Target, Group 1 truncated hemoglobin from Pseudomonadota: MTTLFEKIGGQASVNAAIDPFYRRVLGDPYVSRFFEGVDMVKQAEKQRTFLTMAFGGPHNYSGLDMRKGHKHLVHEMGLNGTHFDHILAHLRSTLAGLGVGEALIAEVVAVAESTRADVLDL

Starting nanobody, numbered sequentially along its chain: QVQLQESGGGLVQPGGSLRLSCAASGSIFSDSDMGWYRQDPGKGRELVALITTEGGLDYAGSVKGRFTISRDNAKNTVYLEMSSLKPEDTAVYYCNALDWKNKKFIKNFWGQGTQVTVSS

Here is the predicted structure of the unmutated complex.
Amino acid sequence: MTTLFEKIGGQASVNAAIDPFYRRVLGDPYVSRFFEGVDMVKQAEKQRTFLTMAFGGPHNYSGLDMRKGHKHLVHEMGLNGTHFDHILAHLRSTLAGLGVGEALIAEVVAVAESTRADVLDL
Amino acid sequence: QVQLQESGGGLVQPGGSLRLSCAASGSIFSDSDMGWYRQDPGKGRELVALITTEGGLDYAGSVKGRFTISRDNAKNTVYLEMSSLKPEDTAVYYCNALDWKNKKFIKNFWGQGTQVTVSS
């Protein structure tokens, strides 16, 4: 059976999505403030790992690491569900811009949605 | 001191055309992905078109085939050619310069915006 990762184009599609995803996120004033002062060299690797997971690819996802990495954003900077929704919308837009069909976009977004509790420390 | 200066906005009838320009300082321009975003009152800012330092293009689906972004490196200027304009294209259009890739700190500059109004 063909996996989501294979259907969407594997690691090459993940790599193609990173830059346009970040450009959309950084172009959204509502969420871009959470990236002020961030080391983008280190952040790019974290995002490649996250997108690989969302695309159904091989990953070593850790809900604890996800929660730890976002804890100060939630409790000190006010990261909330609306910000998470903006990020999902940017993911959708990015995939649509790359020509991904709606059914596959929905599968990717569902995987990303599954991380909500860990990201928001719920 | 303005780092990005937009011009070319205005009032136009449906089906009309406009050309937006954004002039930048050379140091900002040469290192940045250049883009146009737009925003309706009370709504979020959305990507319209982007051209990378390498010439890569990214367009919103709603403007594909109608809008063209280009950059003139000699003039440190990015352009948005808008054609077949529709009332839903009415917005404030913002120029953006983003130097983010392989950087420890992001450089993200915005212009002041130029109004585009499409109405009969």

All structures and outcomes are computed rather than measured, with each replacement's effect inferred from how a predictive model scores the interface.

## Trial 1

Q: What do W100Y and F105D in the binder's CDR3 do?

A: They are predicted to destabilize the complex, so the starting design remains the parent. Binder W100 lay against target D19, Y22, R23, L26 and M40, and F105 against target G37. The variant cannot be placed reliably; lost hydrophobic surface at either position could be responsible.

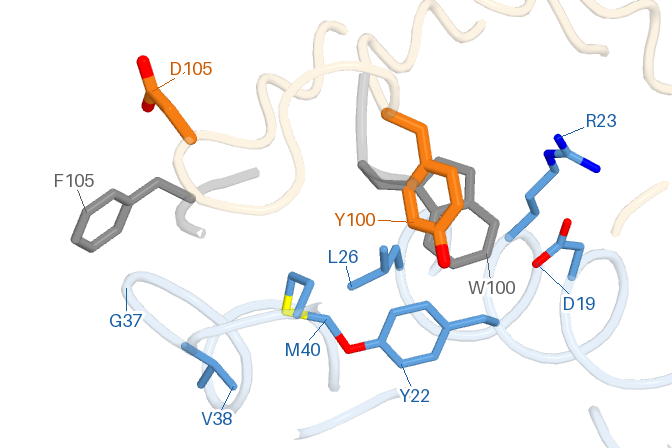
W100Y and F105D near target Y22, L26, G37 and M40, with old side chains gray, new ones orange and target residues blue. Dashes in these pictures mark polar contacts in a single prediction; a bond that most other predictions lack is treated as absent in the text.

## Trial 2

Q: How does K103R in CDR3 fare?

A: Predicted affinity is essentially unchanged, and the parent stays. Arginine keeps the positive charge, but a backbone hydrogen bond with target M40 gives way to glancing contact with M40 and V41. Binder I106 also leaves target F35.

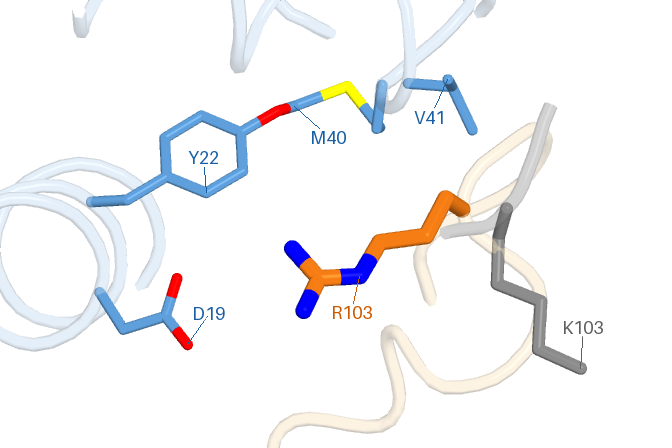
K103R near target D19, Y22, M40 and V41.

## Trial 3

Q: What follows from D33K in CDR1 with Y59H in CDR2?

A: Predicted affinity decreases sharply, and both are discarded. Binder D33 formed a salt bridge with target R23, while Y59 only grazed target R24. No dependable binding geometry emerges. Lysine may repel R23, though its effect is not isolated.

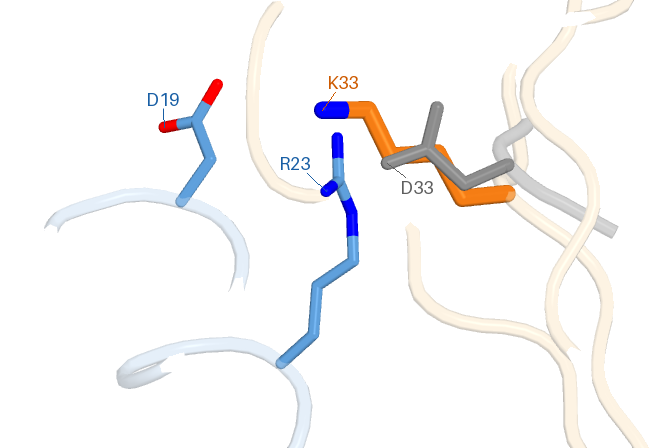
D33K beside target D19 and R23.

## Trial 4

Q: What about D33Y in CDR1 with W100L in CDR3?

A: The pair is predicted to be very harmful and is dropped. Tyrosine removes the charge that paired with target R23, and leucine offers less surface than tryptophan to the target patch around L26 and M40. Either could explain why the binder's placement becomes uncertain.

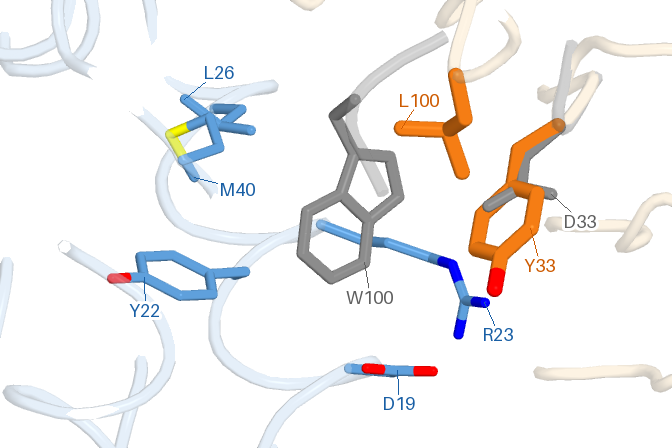
D33Y and W100L, laid onto the parent's pose, near target R23, L26 and M40.

## Trial 5

Q: How do G56K in CDR2 and N102G in CDR3 affect the complex?

A: They are predicted to stabilize it, and this variant becomes the parent. Binder K56 now brushes target D19, while position 102 gives up a faint contact with target V41.

More happens elsewhere: binder T52, K103 and K104 gain packing against target R23, V41 and G37, respectively. Binder Y37 loses its hydrogen bond to the target R23 backbone, and binder R45 and W100 leave target P29 and D19. The benefit may come from this resettling, but neither replacement can be credited alone.

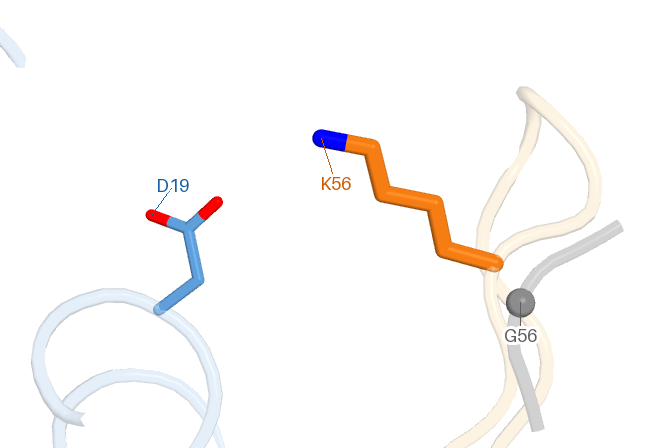
G56K beside target D19.

## Trial 6

Q: What is the effect of F105M in CDR3?

A: It is expected to reduce affinity greatly and is rejected. In the new parent, F105 nestles among target L26, S32, F35, E36 and M40, with backbone hydrogen bonds to G37 and V38. Methionine yields no reliable arrangement, suggesting that a flexible hydrophobic chain cannot substitute for the flat ring.

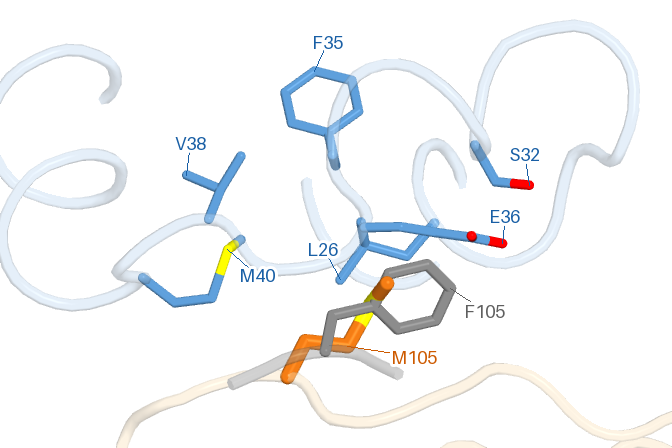
F105M among target L26, S32, F35, E36 and M40.

## Trial 7

Q: How do T52P in CDR2 and L98I in CDR3 compare with the parent?

A: They are predicted to be harmless, without an advantage, and are not kept. Proline preserves packing against target R23, while isoleucine retains target R23 and L26 and adds G27. Both positions appear to accept another compact side chain.

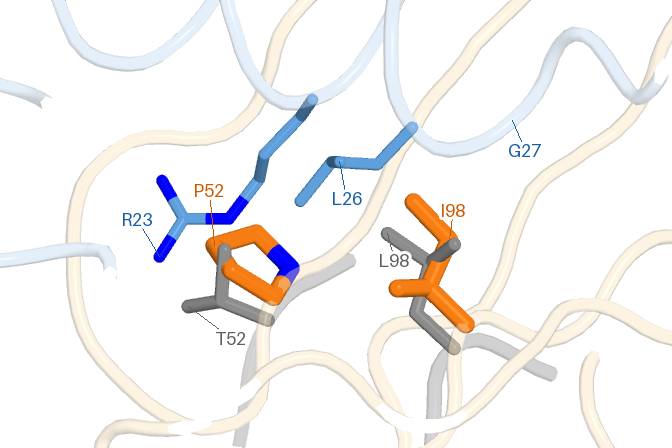
T52P and L98I near target R23, L26 and G27.

## Trial 8

Q: What happens with W100E and K103R, both in CDR3?

A: The variant is far inferior by the score and is set aside. Binder W100 covered target L26 and M40, and K103 formed a salt bridge with target D39. The new contacts are uncertain. Placing glutamate against hydrophobic residues is the likelier problem, since K103R alone was tolerated in the earlier parent.

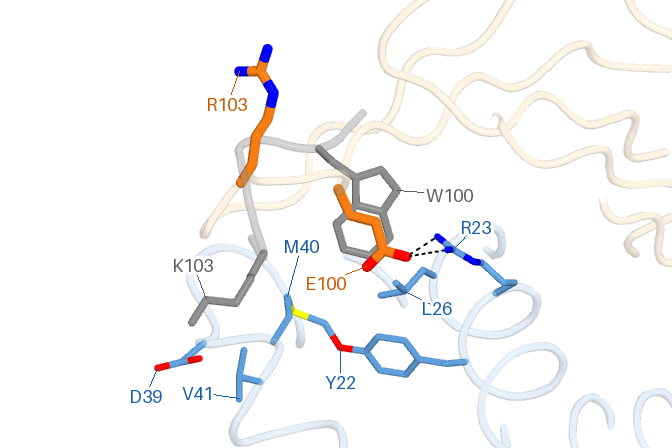
W100E and K103R near target L26, D39, M40 and V41.

## Trial 9

Q: What does N108Y in CDR3 do?

A: Predicted affinity decreases, so asparagine stays. It hydrogen-bonded to target S32 and the L26 backbone. The much larger tyrosine may not fit there, although the variant's structure is too uncertain to tell.

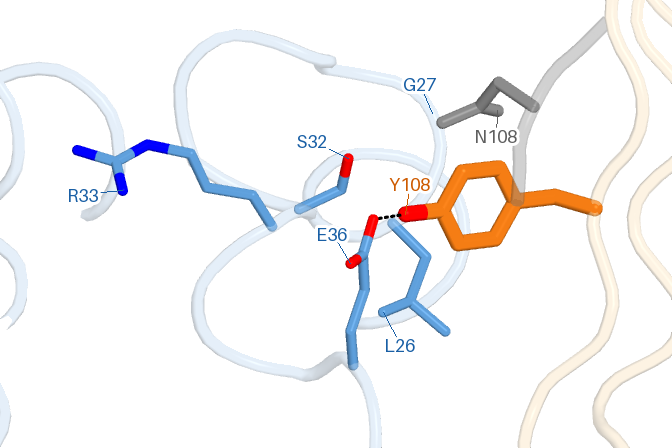
N108Y near target L26, G27, S32 and E36.

## Trial 10

Q: How does the complex respond to D33L in CDR1?

A: Leucine is predicted to destabilize it severely and is not adopted. Binder D33 only skims target R23 in this parent, so its contacts hardly explain why the variant finds no convincing fit. The salt bridge in the starting design suggests that negative charge here still matters.

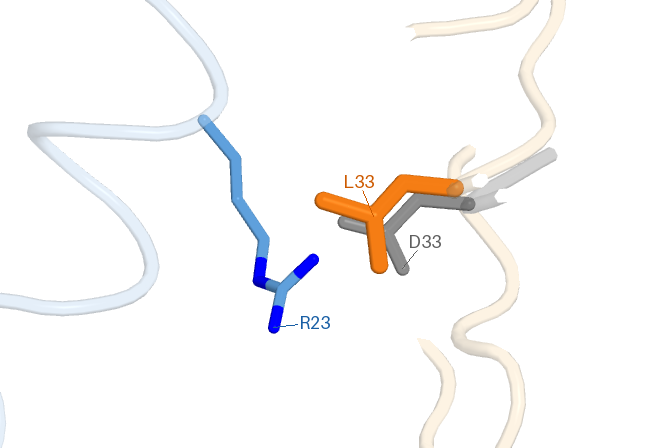
D33L beside target R23.

## Trial 11

Q: What comes of L50D in CDR2?

A: Predicted affinity holds about level, and the parent is retained. Aspartate keeps leucine's packing against target R23 and adds a salt bridge. Binder Y37 and N96 also gain hydrogen bonds to that arginine, while binder T52 loses contact. The cost of stripping water from these polar groups may offset the new bonds.

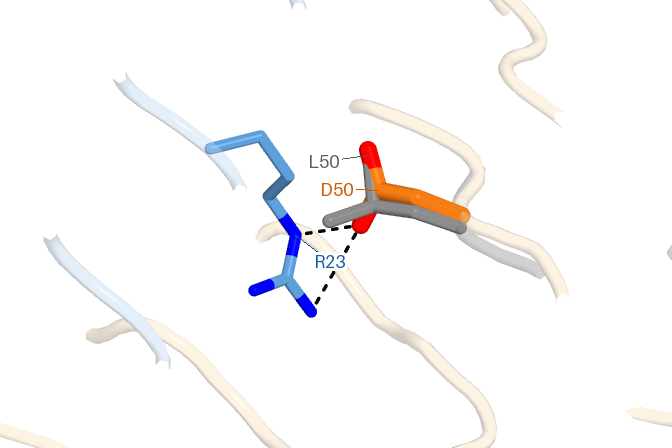
L50D beside target R23.

## Trial 12

Q: How do the CDR3 neighbors K104Y and F105L fare?

A: They are expected to reduce affinity steeply, and neither is kept. Binder K104 rested on target G37 and V38, and F105 filled the site around target L26 and F35. The variant has no trustworthy placement. Losing the ring is a plausible cause, as with F105M, though K104Y may contribute.

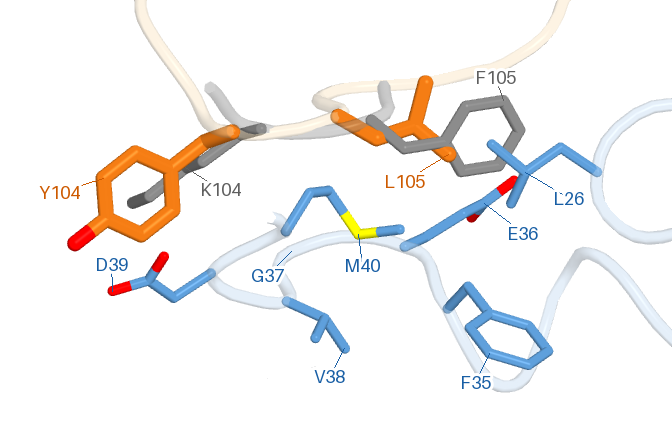
K104Y and F105L near target L26, F35, G37 and V38.

## Trial 13

Q: What is the result of D31N in CDR1?

A: It is expected to enhance affinity and joins the parent. Neither aspartate nor asparagine touches the target consistently, so contacts do not explain the gain. Removing the charge might influence the loop indirectly.

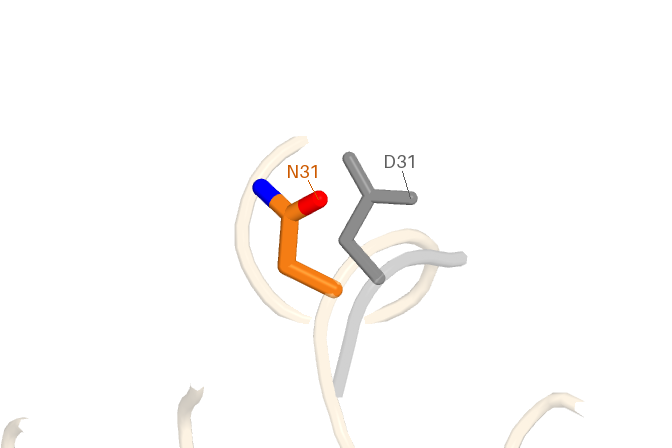
D31N, with no target residue close enough to be drawn.

## Trial 14

Q: What about D58I in CDR2 with N108L in CDR3?

A: The pair ties roughly with the parent by the score and is not carried forward. Binder position 58 trades a salt bridge with target R24 for packing against P20 and R23. Binder position 108 trades its hydrogen bond to the target L26 backbone for contact with G27 and P29. New packing may compensate for the lost polar bonds.

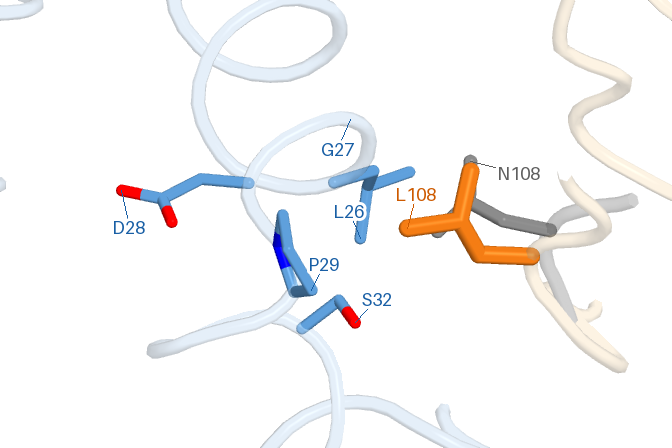
N108L near target L26, G27 and P29.

## Trial 15

Q: What do D33N in CDR1 and D58Q in CDR2 do together?

A: They are predicted to be very harmful, leaving the parent in place. Neutral amides cannot reproduce the salt bridges from binder D33 to target R23 and binder D58 to target R24, and no clear binding mode remains. Given D33L and the tolerated pair containing D58I, position 33 is the stronger suspect.

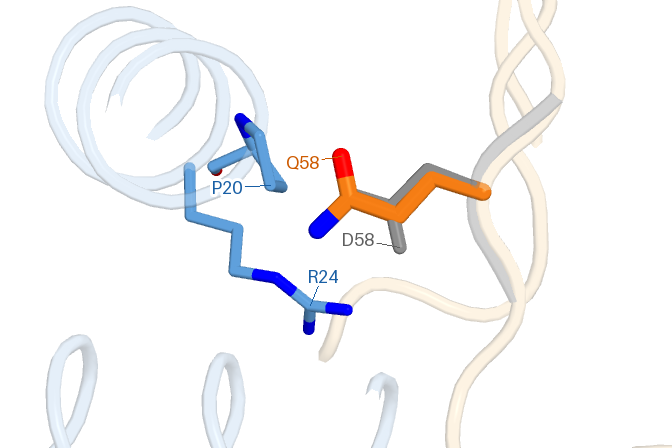
D58Q, laid onto the parent's pose, near target P20 and R24.

## Trial 16

Q: How does T52P in CDR2 fare alongside K104T in CDR3?

A: The combination is predicted to be neutral and is not retained. Proline still meets target R23, and threonine lies against target G37 and V38 as lysine did. That packing apparently needs no long, charged side chain.

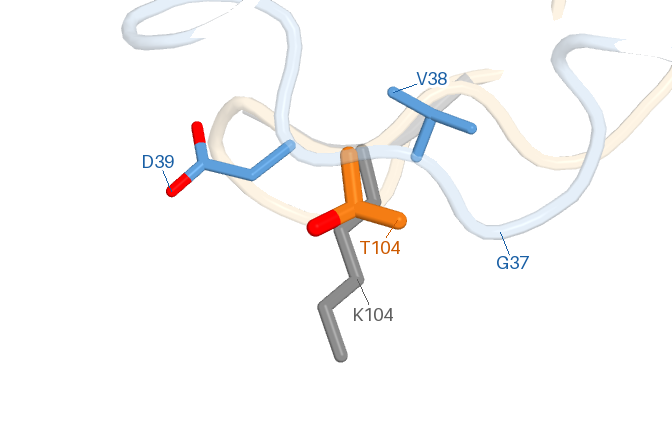
K104T near target G37, V38 and D39.

## Trial 17

Q: What follows from K104Q and F105H in CDR3?

A: The variant is inferior by the score and is dropped. Binder position 104 moves from target G37 and V38 to D39. H105 loses phenylalanine's packing and backbone hydrogen bonds, merely grazing target G37.

Binder K64 loses its hydrogen bond to the target G97 backbone and K103 leaves target V41, while binder Y37, R45 and W100 regain contacts from the starting design. The more polar histidine may be unable to hold the loop in its newer seat, though it is not tested alone.

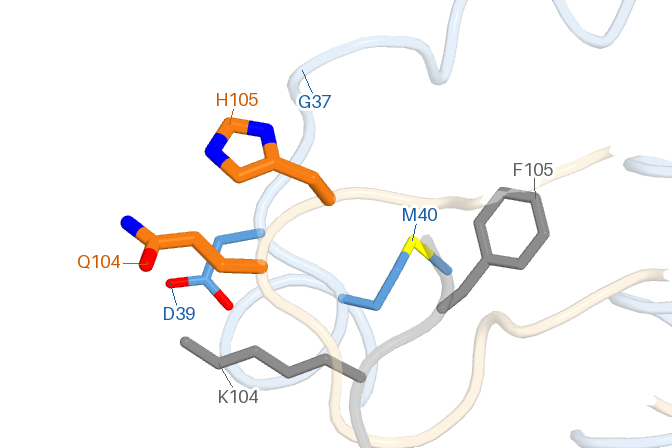
K104Q and F105H near target G37, D39 and M40, with the parent laid onto the new pose.

## Trial 18

Q: What happens with D99Y and K103R in CDR3?

A: Predicted affinity increases, and both are kept. Binder position 99 has no consistent target contact before or after. R103 preserves lysine's packing against target D39 and V41, its salt bridge with D39 and its backbone hydrogen bond with M40. Binder W100 gains target Y22, while F105 loses target M40. These small shifts do not reveal which replacement helps.

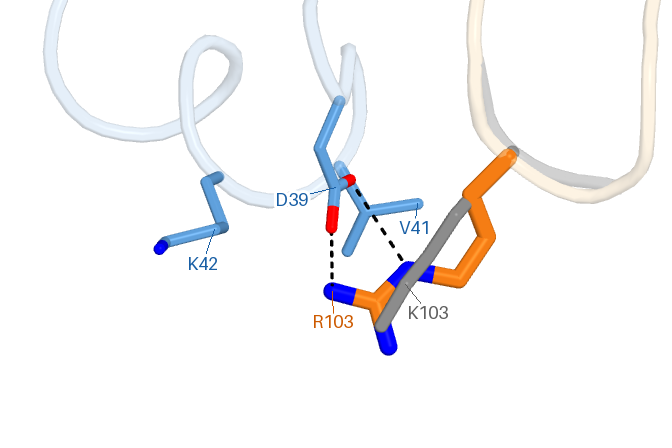
K103R near target D39, V41 and K42.

## What the predictions favor

The best design carries D31N, G56K, D99Y, N102G and K103R. It is far superior to the start by the score, with a moderately confident predicted interface.

Its sequence: QVQLQESGGGLVQPGGSLRLSCAASGSIFSNSDMGWYRQDPGKGRELVALITTEGKLDYAGSVKGRFTISRDNAKNTVYLEMSSLKPEDTAVYYCNALYWKGRKFIKNFWGQGTQVTVSS

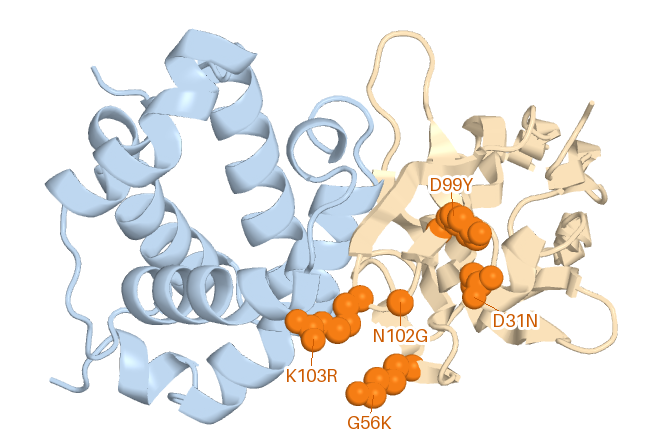
The whole final complex, with the target pale blue, the binder pale orange and side chains that differ from the start as orange spheres.

The predictions favor aspartate at binder position 33, facing target R23, and phenylalanine at 105, with its ring against target L26 and F35 and its backbone bonded to G37 and V38. They also favor tryptophan at 100 over target Y22, L26 and M40, although that evidence comes only from paired replacements. A positive side chain at binder 103 complements target D39.

Binder positions 50, 52, 58, 98 and 104 appear more forgiving, and 108 accepts asparagine or, alongside D58I, leucine. The changes to avoid, by these predictions, are removing the negative charge at 33, swapping the aromatics at 100 or 105 for smaller or more polar side chains, and placing tyrosine at 108.